# Side-chain replacements in a nanobody modelled against a Streptomyces KTSC domain-containing protein

Target, a KTSC domain-containing protein from Streptomyces: MALSVSSDREWIIRNAKGRKFVYESAAEAFGELHEYGEGAVVLTREVYRGMFRTKPVTDWQEVAPPTATPEVEG

Starting binder, a nanobody (VHH): QVQLQESGGGLVQPGGSLRLSCAASGSFRTILIWGWYRQDPGKGRELVALIGNDGSMRYAGSVKGRFTISRDNAKNTVYLEMSSLKPEDTAVYYCNAKVAYVETYAWQFWGQGTQVTVSS

The target site combined a strand running from Arg19 to Val22, its neighbours Tyr23, Arg45 and Trp60, and an acidic helical surface bearing Glu28, Glu32 and Glu35. The binder's CDR3 lay along the strand, CDR1 met Arg19 and Phe21, and CDR2 and the framework faced the acidic surface. Numbering is sequential along each chain and follows no antibody scheme.

All structures and outcomes here were computed, and no affinity was measured. Each round modified the best design so far, and its replacements were kept only if predicted binding improved.

## 1. Lys98→Asn/Thr104→Trp/Gln108→Lys

Carrying Lys98→Asn/Thr104→Trp/Gln108→Lys in CDR3, the binder was severely impaired in predicted binding and could not be placed reliably. Lys98 had packed against target Phe21 and formed a salt bridge with Glu32, which a short, neutral asparagine cannot reproduce. Thr104 had shared a backbone hydrogen bond with target Lys20, while Gln108 had contacted Tyr23 and hydrogen-bonded to Glu28. Any of the three changes could have been responsible.

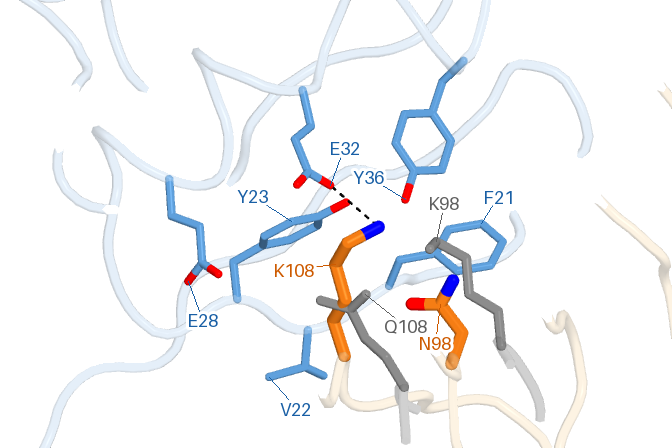
Gln108→Lys and Lys98→Asn near target Phe21, Tyr23, Glu28 and Glu32, with old side chains gray, new ones orange and target residues blue. These views use one predicted model apiece and draw its polar contacts as dashes; the discussion ignores those that don't recur across predictions.

## 2. Arg58→Gly/Tyr105→Asp

The Arg58→Gly/Tyr105→Asp variant's modelled grip was far looser than the starting design's, with no dependable pose. Arg58 in CDR2 had formed a salt bridge with target Glu35. Tyr105 in CDR3 had rested against target Lys20 and Trp60 and hydrogen-bonded to Arg45. Losing the charge pair, the aromatic surface or both may explain the decline.

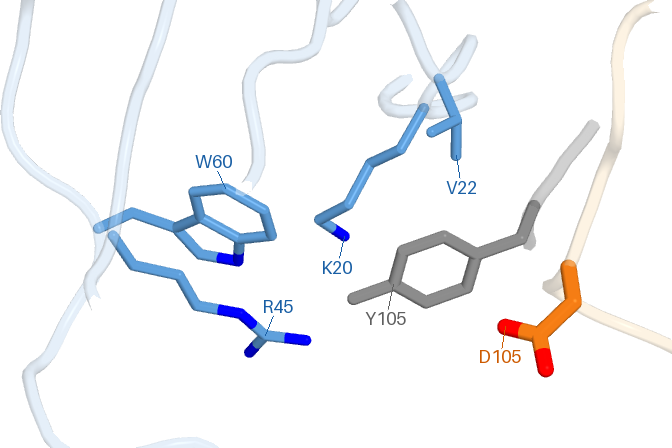
Tyr105→Asp near target Lys20, Arg45 and Trp60, with the variant overlaid on the earlier pose.

## 3. Arg58→His/Thr104→Val/Tyr105→Glu

In the predictions, Arg58→His/Thr104→Val/Tyr105→Glu appeared to compromise binding badly, leaving the binder's position uncertain. Histidine is shorter than arginine and mostly neutral, making it a weaker partner for target Glu35. Valine retained the backbone groups that Thr104 had used. Glutamate might have suited the target's basic Lys20 and Arg45, but lacked a ring to lay against Trp60.

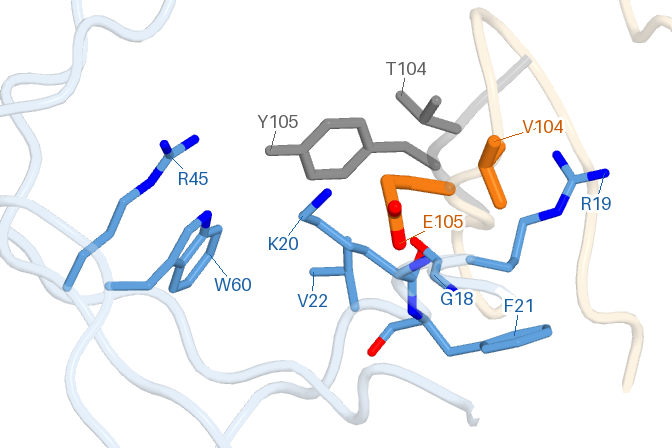
Tyr105→Glu and Thr104→Val near target Lys20, Arg45 and Trp60, superposed on the earlier pose.

## 4. Trp107→Leu

With Trp107→Leu in CDR3, the binder was greatly weakened in computed binding, and no convincing complex emerged. Trp107 had packed against target Val22. Because leucine is also hydrophobic, this single replacement suggested that the position needed something more, perhaps a broad, flat ring to cover the valine or support the loop.

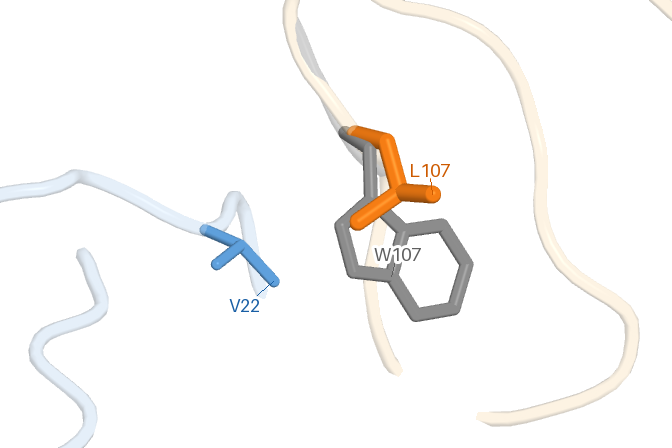
Trp107→Leu beside target Val22, with the variant laid onto the earlier pose.

## 5. Leu50→Trp/Arg58→Asp/Tyr105→Glu

The predicted hold of Leu50→Trp/Arg58→Asp/Tyr105→Glu was much looser than before, and its placement was unresolved. Leu50 and Arg58 in CDR2 had both touched target Glu35. Tryptophan added bulk there, and aspartate turned an attractive charge into a potentially repulsive one. The Tyr105 ring was also removed, so the causes could not be separated.

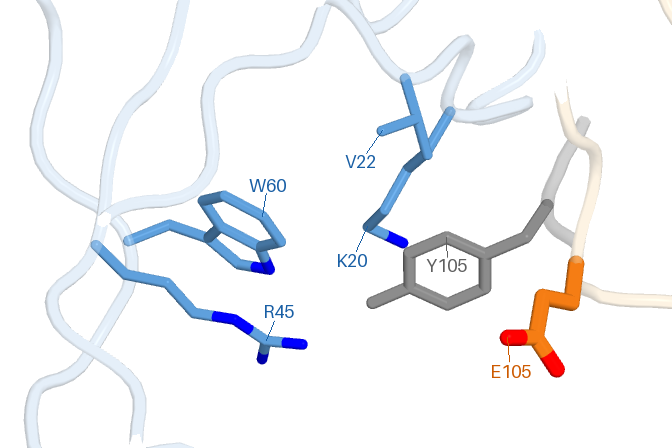
Tyr105→Glu near target Lys20, Val22, Arg45 and Trp60, overlaid on the earlier pose.

## 6. Glu103→Thr/Thr104→Leu

Glu103→Thr/Thr104→Leu appeared to reduce modelled binding sharply and yielded no trustworthy pose. These CDR3 residues had made backbone hydrogen bonds with target Arg19 and Lys20, respectively. Such bonds do not require a particular side chain, so the contacts did not explain the loss. Altered loop shape or the removal of an acid near basic residues may have contributed.

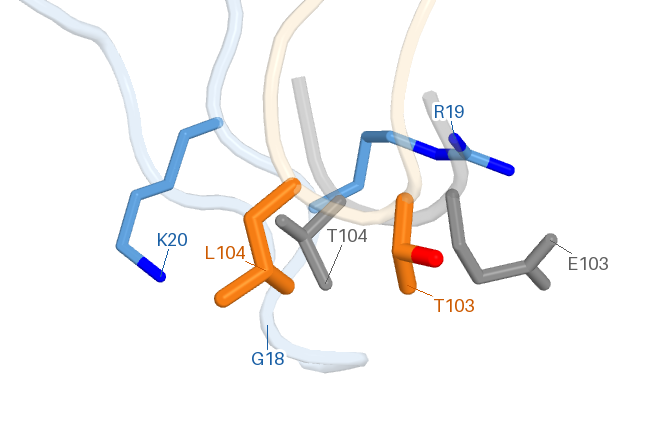
Thr104→Leu and Glu103→Thr near target Gly18, Arg19 and Lys20, superposed on the earlier pose.

## 7. Ile33→Val

Bearing only Ile33→Val in CDR1, the binder was strongly impaired in predicted binding and had no well-defined position on the target. Ile33 had packed against target Phe21. Valine is just one carbon smaller, which suggested that this hydrophobic contact depended on the full reach of isoleucine.

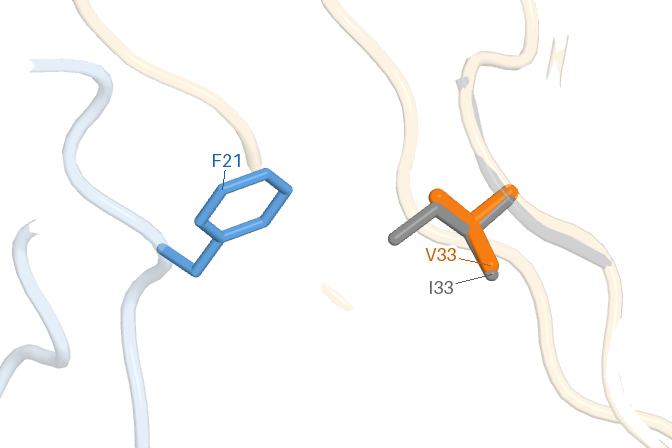
Ile33→Val beside target Phe21, with the variant overlaid on the earlier pose.

## 8. Arg58→Thr/Glu103→Tyr/Tyr105→Lys

The Arg58→Thr/Glu103→Tyr/Tyr105→Lys variant's computed grip was far weaker, with no reliable pose. Threonine could not keep the salt bridge to target Glu35, and tyrosine replaced an acid whose backbone had bonded to Arg19. Lys105 exchanged a ring for a positive charge where target Lys20 and Arg45 could repel it. None of these effects was isolated.

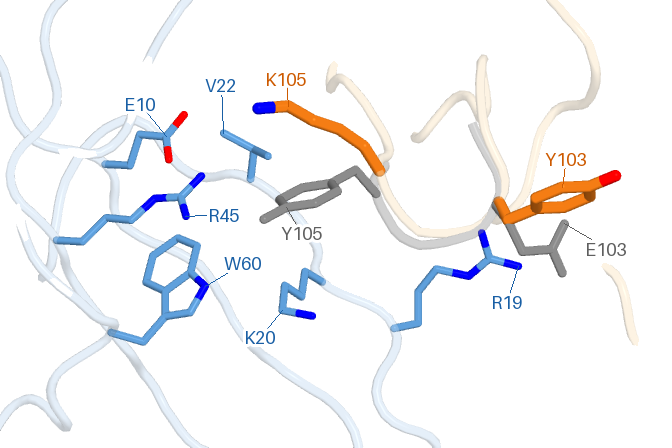
Tyr105→Lys and Glu103→Tyr near target Arg19, Lys20, Arg45 and Trp60, laid onto the earlier pose.

## 9. Leu50→Arg/Trp107→Tyr

In the models, Leu50→Arg/Trp107→Tyr appeared to boost binding, and both replacements were carried forward. Arg50 kept leucine's packing against target Glu35 and added a salt bridge to it. Tyr107 still covered target Val22, consistent with the aromatic preference suggested by round 4.

Elsewhere, binder Lys98 gained contact with target Tyr36, and Gln108 exchanged its hydrogen bond to Glu28 for one to the Val22 backbone. The new charge pair was a plausible contributor, although neither replacement was tested alone.

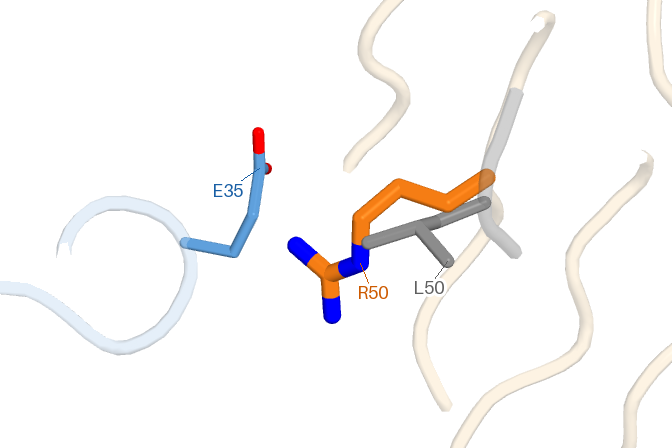
Leu50→Arg beside target Glu35.

## 10. Ala100→Leu

Carrying Ala100→Leu in CDR3, the binder was impaired in predicted binding relative to the round 9 design. Alanine had only grazed target Arg19, whereas leucine packed against it. However, the hydrogen bonds from the Glu103 backbone to target Arg19 and from Tyr105 to target Arg45 disappeared. The larger side chain may have disturbed the loop, and it was not kept.

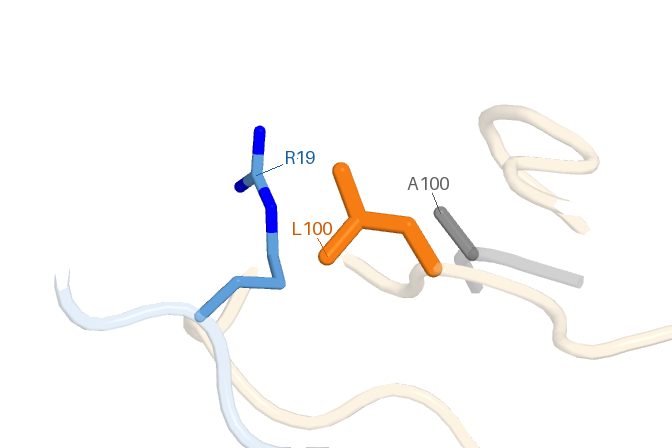
Ala100→Leu beside target Arg19.

## 11. Arg58→Ser/Glu103→Asp/Thr104→Gly

The modelled grip of Arg58→Ser/Glu103→Asp/Thr104→Gly was tighter than before, making it the best design so far. Ser58 formed a hydrogen bond to target Glu35 in place of the salt bridge. Asp103 made no lasting contact and Gly104 only brushed target Lys20, so both backbone hydrogen bonds were lost. Binder Ile33 and Arg50 now packed against target Tyr36, while Lys98 ceased to.

These contacts did not readily explain the gain. Glycine may have let CDR3 settle differently, and Arg50 may have made a second positive charge near Glu35 unnecessary.

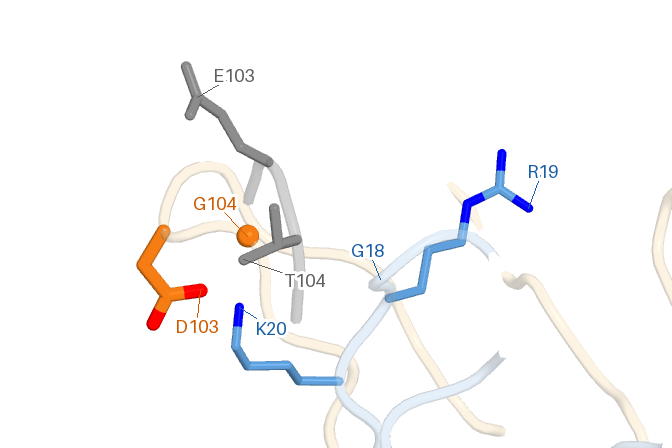
Thr104→Gly and Glu103→Asp near target Gly18, Arg19 and Lys20.

## 12. Ala100→Leu

Applied to the round 11 design, Ala100→Leu appeared to strengthen predicted binding and was retained. Alanine had made no persistent contact, while leucine packed against target Arg19, whose long side chain offers a nonpolar surface. Unlike in round 10, no other contacts were lost. The backbone bond from position 103 was already gone, and the altered loop may have accommodated leucine more easily.

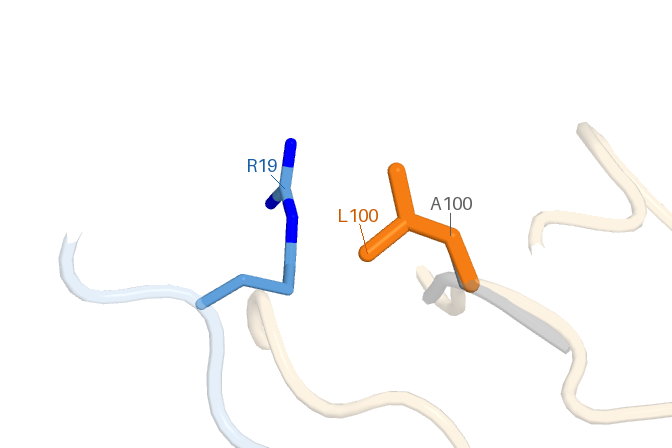
Ala100→Leu next to target Arg19.

## 13. Leu32→Glu/Tyr105→Trp/Gln108→Leu

With Leu32→Glu/Tyr105→Trp/Gln108→Leu, the binder fell far below the round 12 design in computed binding and lacked a credible pose. Leu32 in CDR1 had packed against target Arg19 and Phe21, and glutamate would be a poor partner for the latter. Tyr105 by now contacted target Ile12, Lys20, Val22 and Trp60 and hydrogen-bonded to Trp60, so a larger ring may not have fitted. Leu108 had no polar side chain to bond with the target's Val22 backbone.

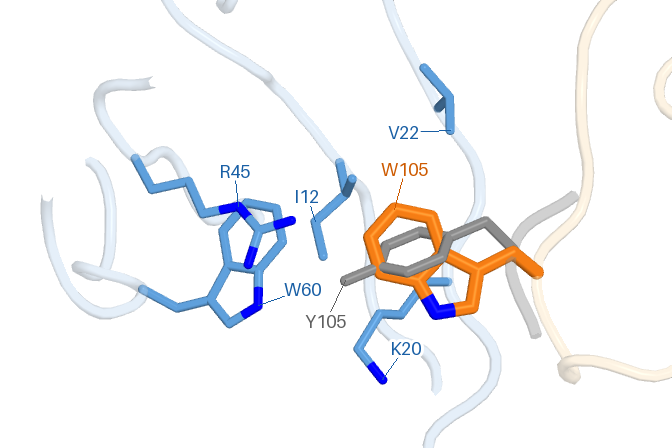
Tyr105→Trp among target Ile12, Lys20, Val22, Arg45 and Trp60.

## 14. Gly104→Ile/Tyr105→Asp

The Gly104→Ile/Tyr105→Asp variant's predicted hold was much looser than that of the best design so far. Ile104 made a backbone hydrogen bond to target Arg19, which glycine had scarcely reached. Asp105 kept only the Lys20 contact, giving up Ile12, Val22 and Trp60. That lost packing probably outweighed the new bond, although isoleucine may also have constrained the loop.

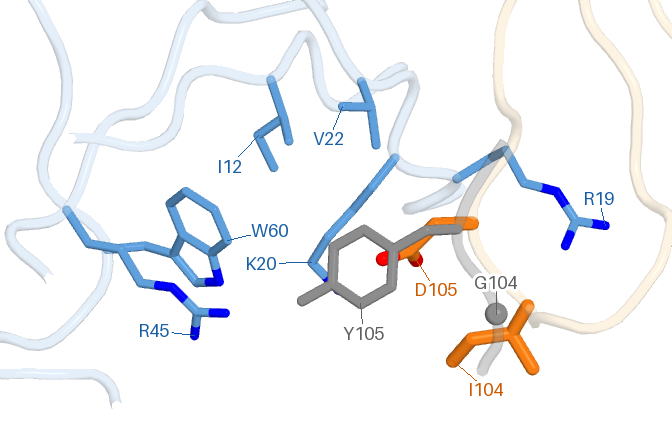
Tyr105→Asp and Gly104→Ile near target Ile12, Arg19, Lys20, Val22 and Trp60.

## 15. Gly52→Arg

Gly52→Arg in CDR2 appeared to be roughly neutral for modelled binding and was not kept. Glycine had made no consistent contact, whereas arginine formed a salt bridge with target Glu35 and a hydrogen bond to its backbone. Binder Arg50 gained salt bridges to Glu32 and Glu35, and Gln108 regained its bond to Glu28. The cost of desolvating and ordering these polar groups may have offset their benefit.

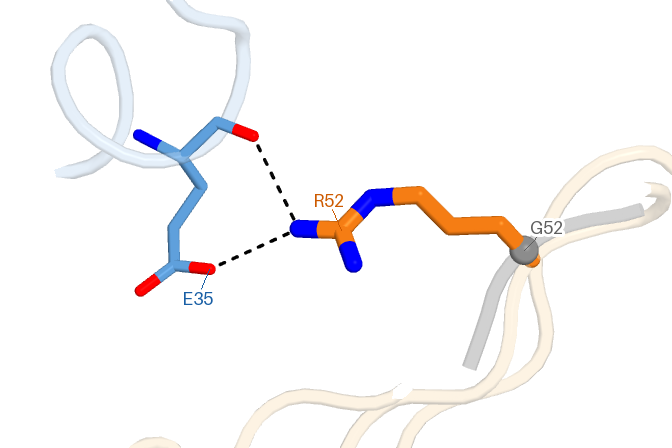
Gly52→Arg beside target Glu35.

## 16. Arg50→Leu/Gly104→Asp/Tyr105→Phe

Carrying Arg50→Leu/Gly104→Asp/Tyr105→Phe, the binder was heavily impaired in predicted binding. Leu50 still touched target Glu35, and Asp104, like glycine, only skimmed Arg19 and Lys20. Phe105 preserved tyrosine's packing but lacked the hydroxyl and lost the hydrogen bond to target Trp60. That bond, the charge at position 50 or the flexibility of glycine could each have mattered.

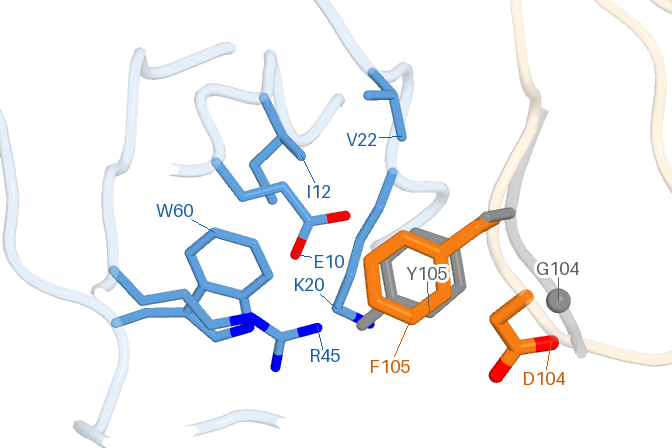
Tyr105→Phe and Gly104→Asp near target Ile12, Lys20, Val22 and Trp60.

## 17. Arg50→Tyr/Tyr105→Ala

The computed grip of Arg50→Tyr/Tyr105→Ala was far looser than before, and the binder adopted a different pose. Tyr50 left target Glu35 and only brushed target Arg53, while Ala105 had no stable contact. Changing anchors on both the helical and strand sides of the site probably left too little to hold the original orientation.

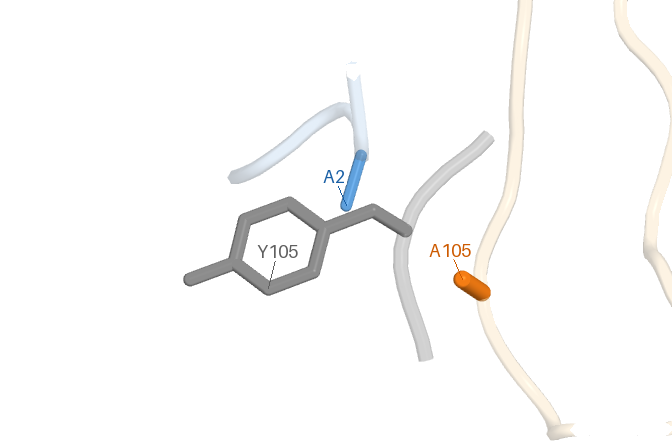
Tyr105→Ala with target Ala2, showing the old binder laid onto the new pose.

## The final design and what the target favors

The round 12 design was the best overall, carrying Leu50→Arg/Arg58→Ser/Ala100→Leu/Glu103→Asp/Thr104→Gly/Trp107→Tyr. Its predicted binding was far better than the starting design's, although confidence in the interface was moderate.

Final sequence: QVQLQESGGGLVQPGGSLRLSCAASGSFRTILIWGWYRQDPGKGRELVARIGNDGSMSYAGSVKGRFTISRDNAKNTVYLEMSSLKPEDTAVYYCNAKVLYVDGYAYQFWGQGTQVTVSS

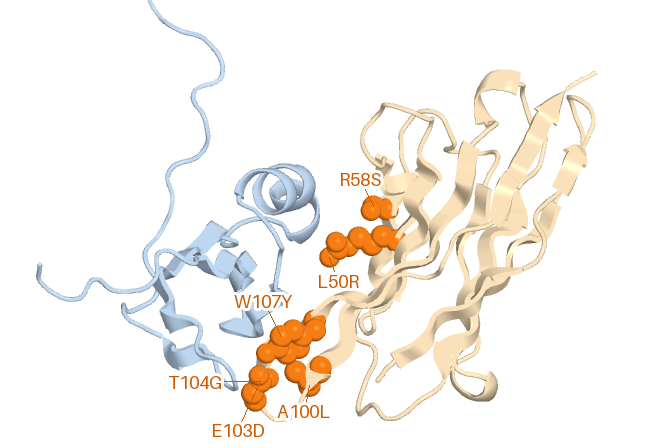
The whole final complex, with the target pale blue, the binder pale orange and side chains that differ from the start as orange spheres.

Along the target strand, the predictions favored hydrophobic and aromatic coverage: Ile33 and Leu32 against Phe21, an aromatic residue at 107 against Val22, and Tyr105 among Ile12, Lys20, Val22 and Trp60. Binder Ala106 paired its backbone with target Lys20 and Val22, and Gln108 also bonded to the Val22 backbone. Leu100 against target Arg19 helped only in the design containing Ser58, Asp103 and Gly104.

On the acidic surface, the favored design placed Lys98 and Tyr37 against target Glu32, and Leu47, Arg50 and Ser58 around Glu35. A positive residue at 50 and a small polar one at 58 suited this region, although Arg50's salt bridge was absent from the final model and a further arginine at 52 brought no predicted gain.

The predictions argued most directly against shortening Ile33 or placing leucine at 107. They also favored keeping Tyr105 and avoiding large hydrophobic residues at 104, with the caveat that those positions were only ever changed alongside others.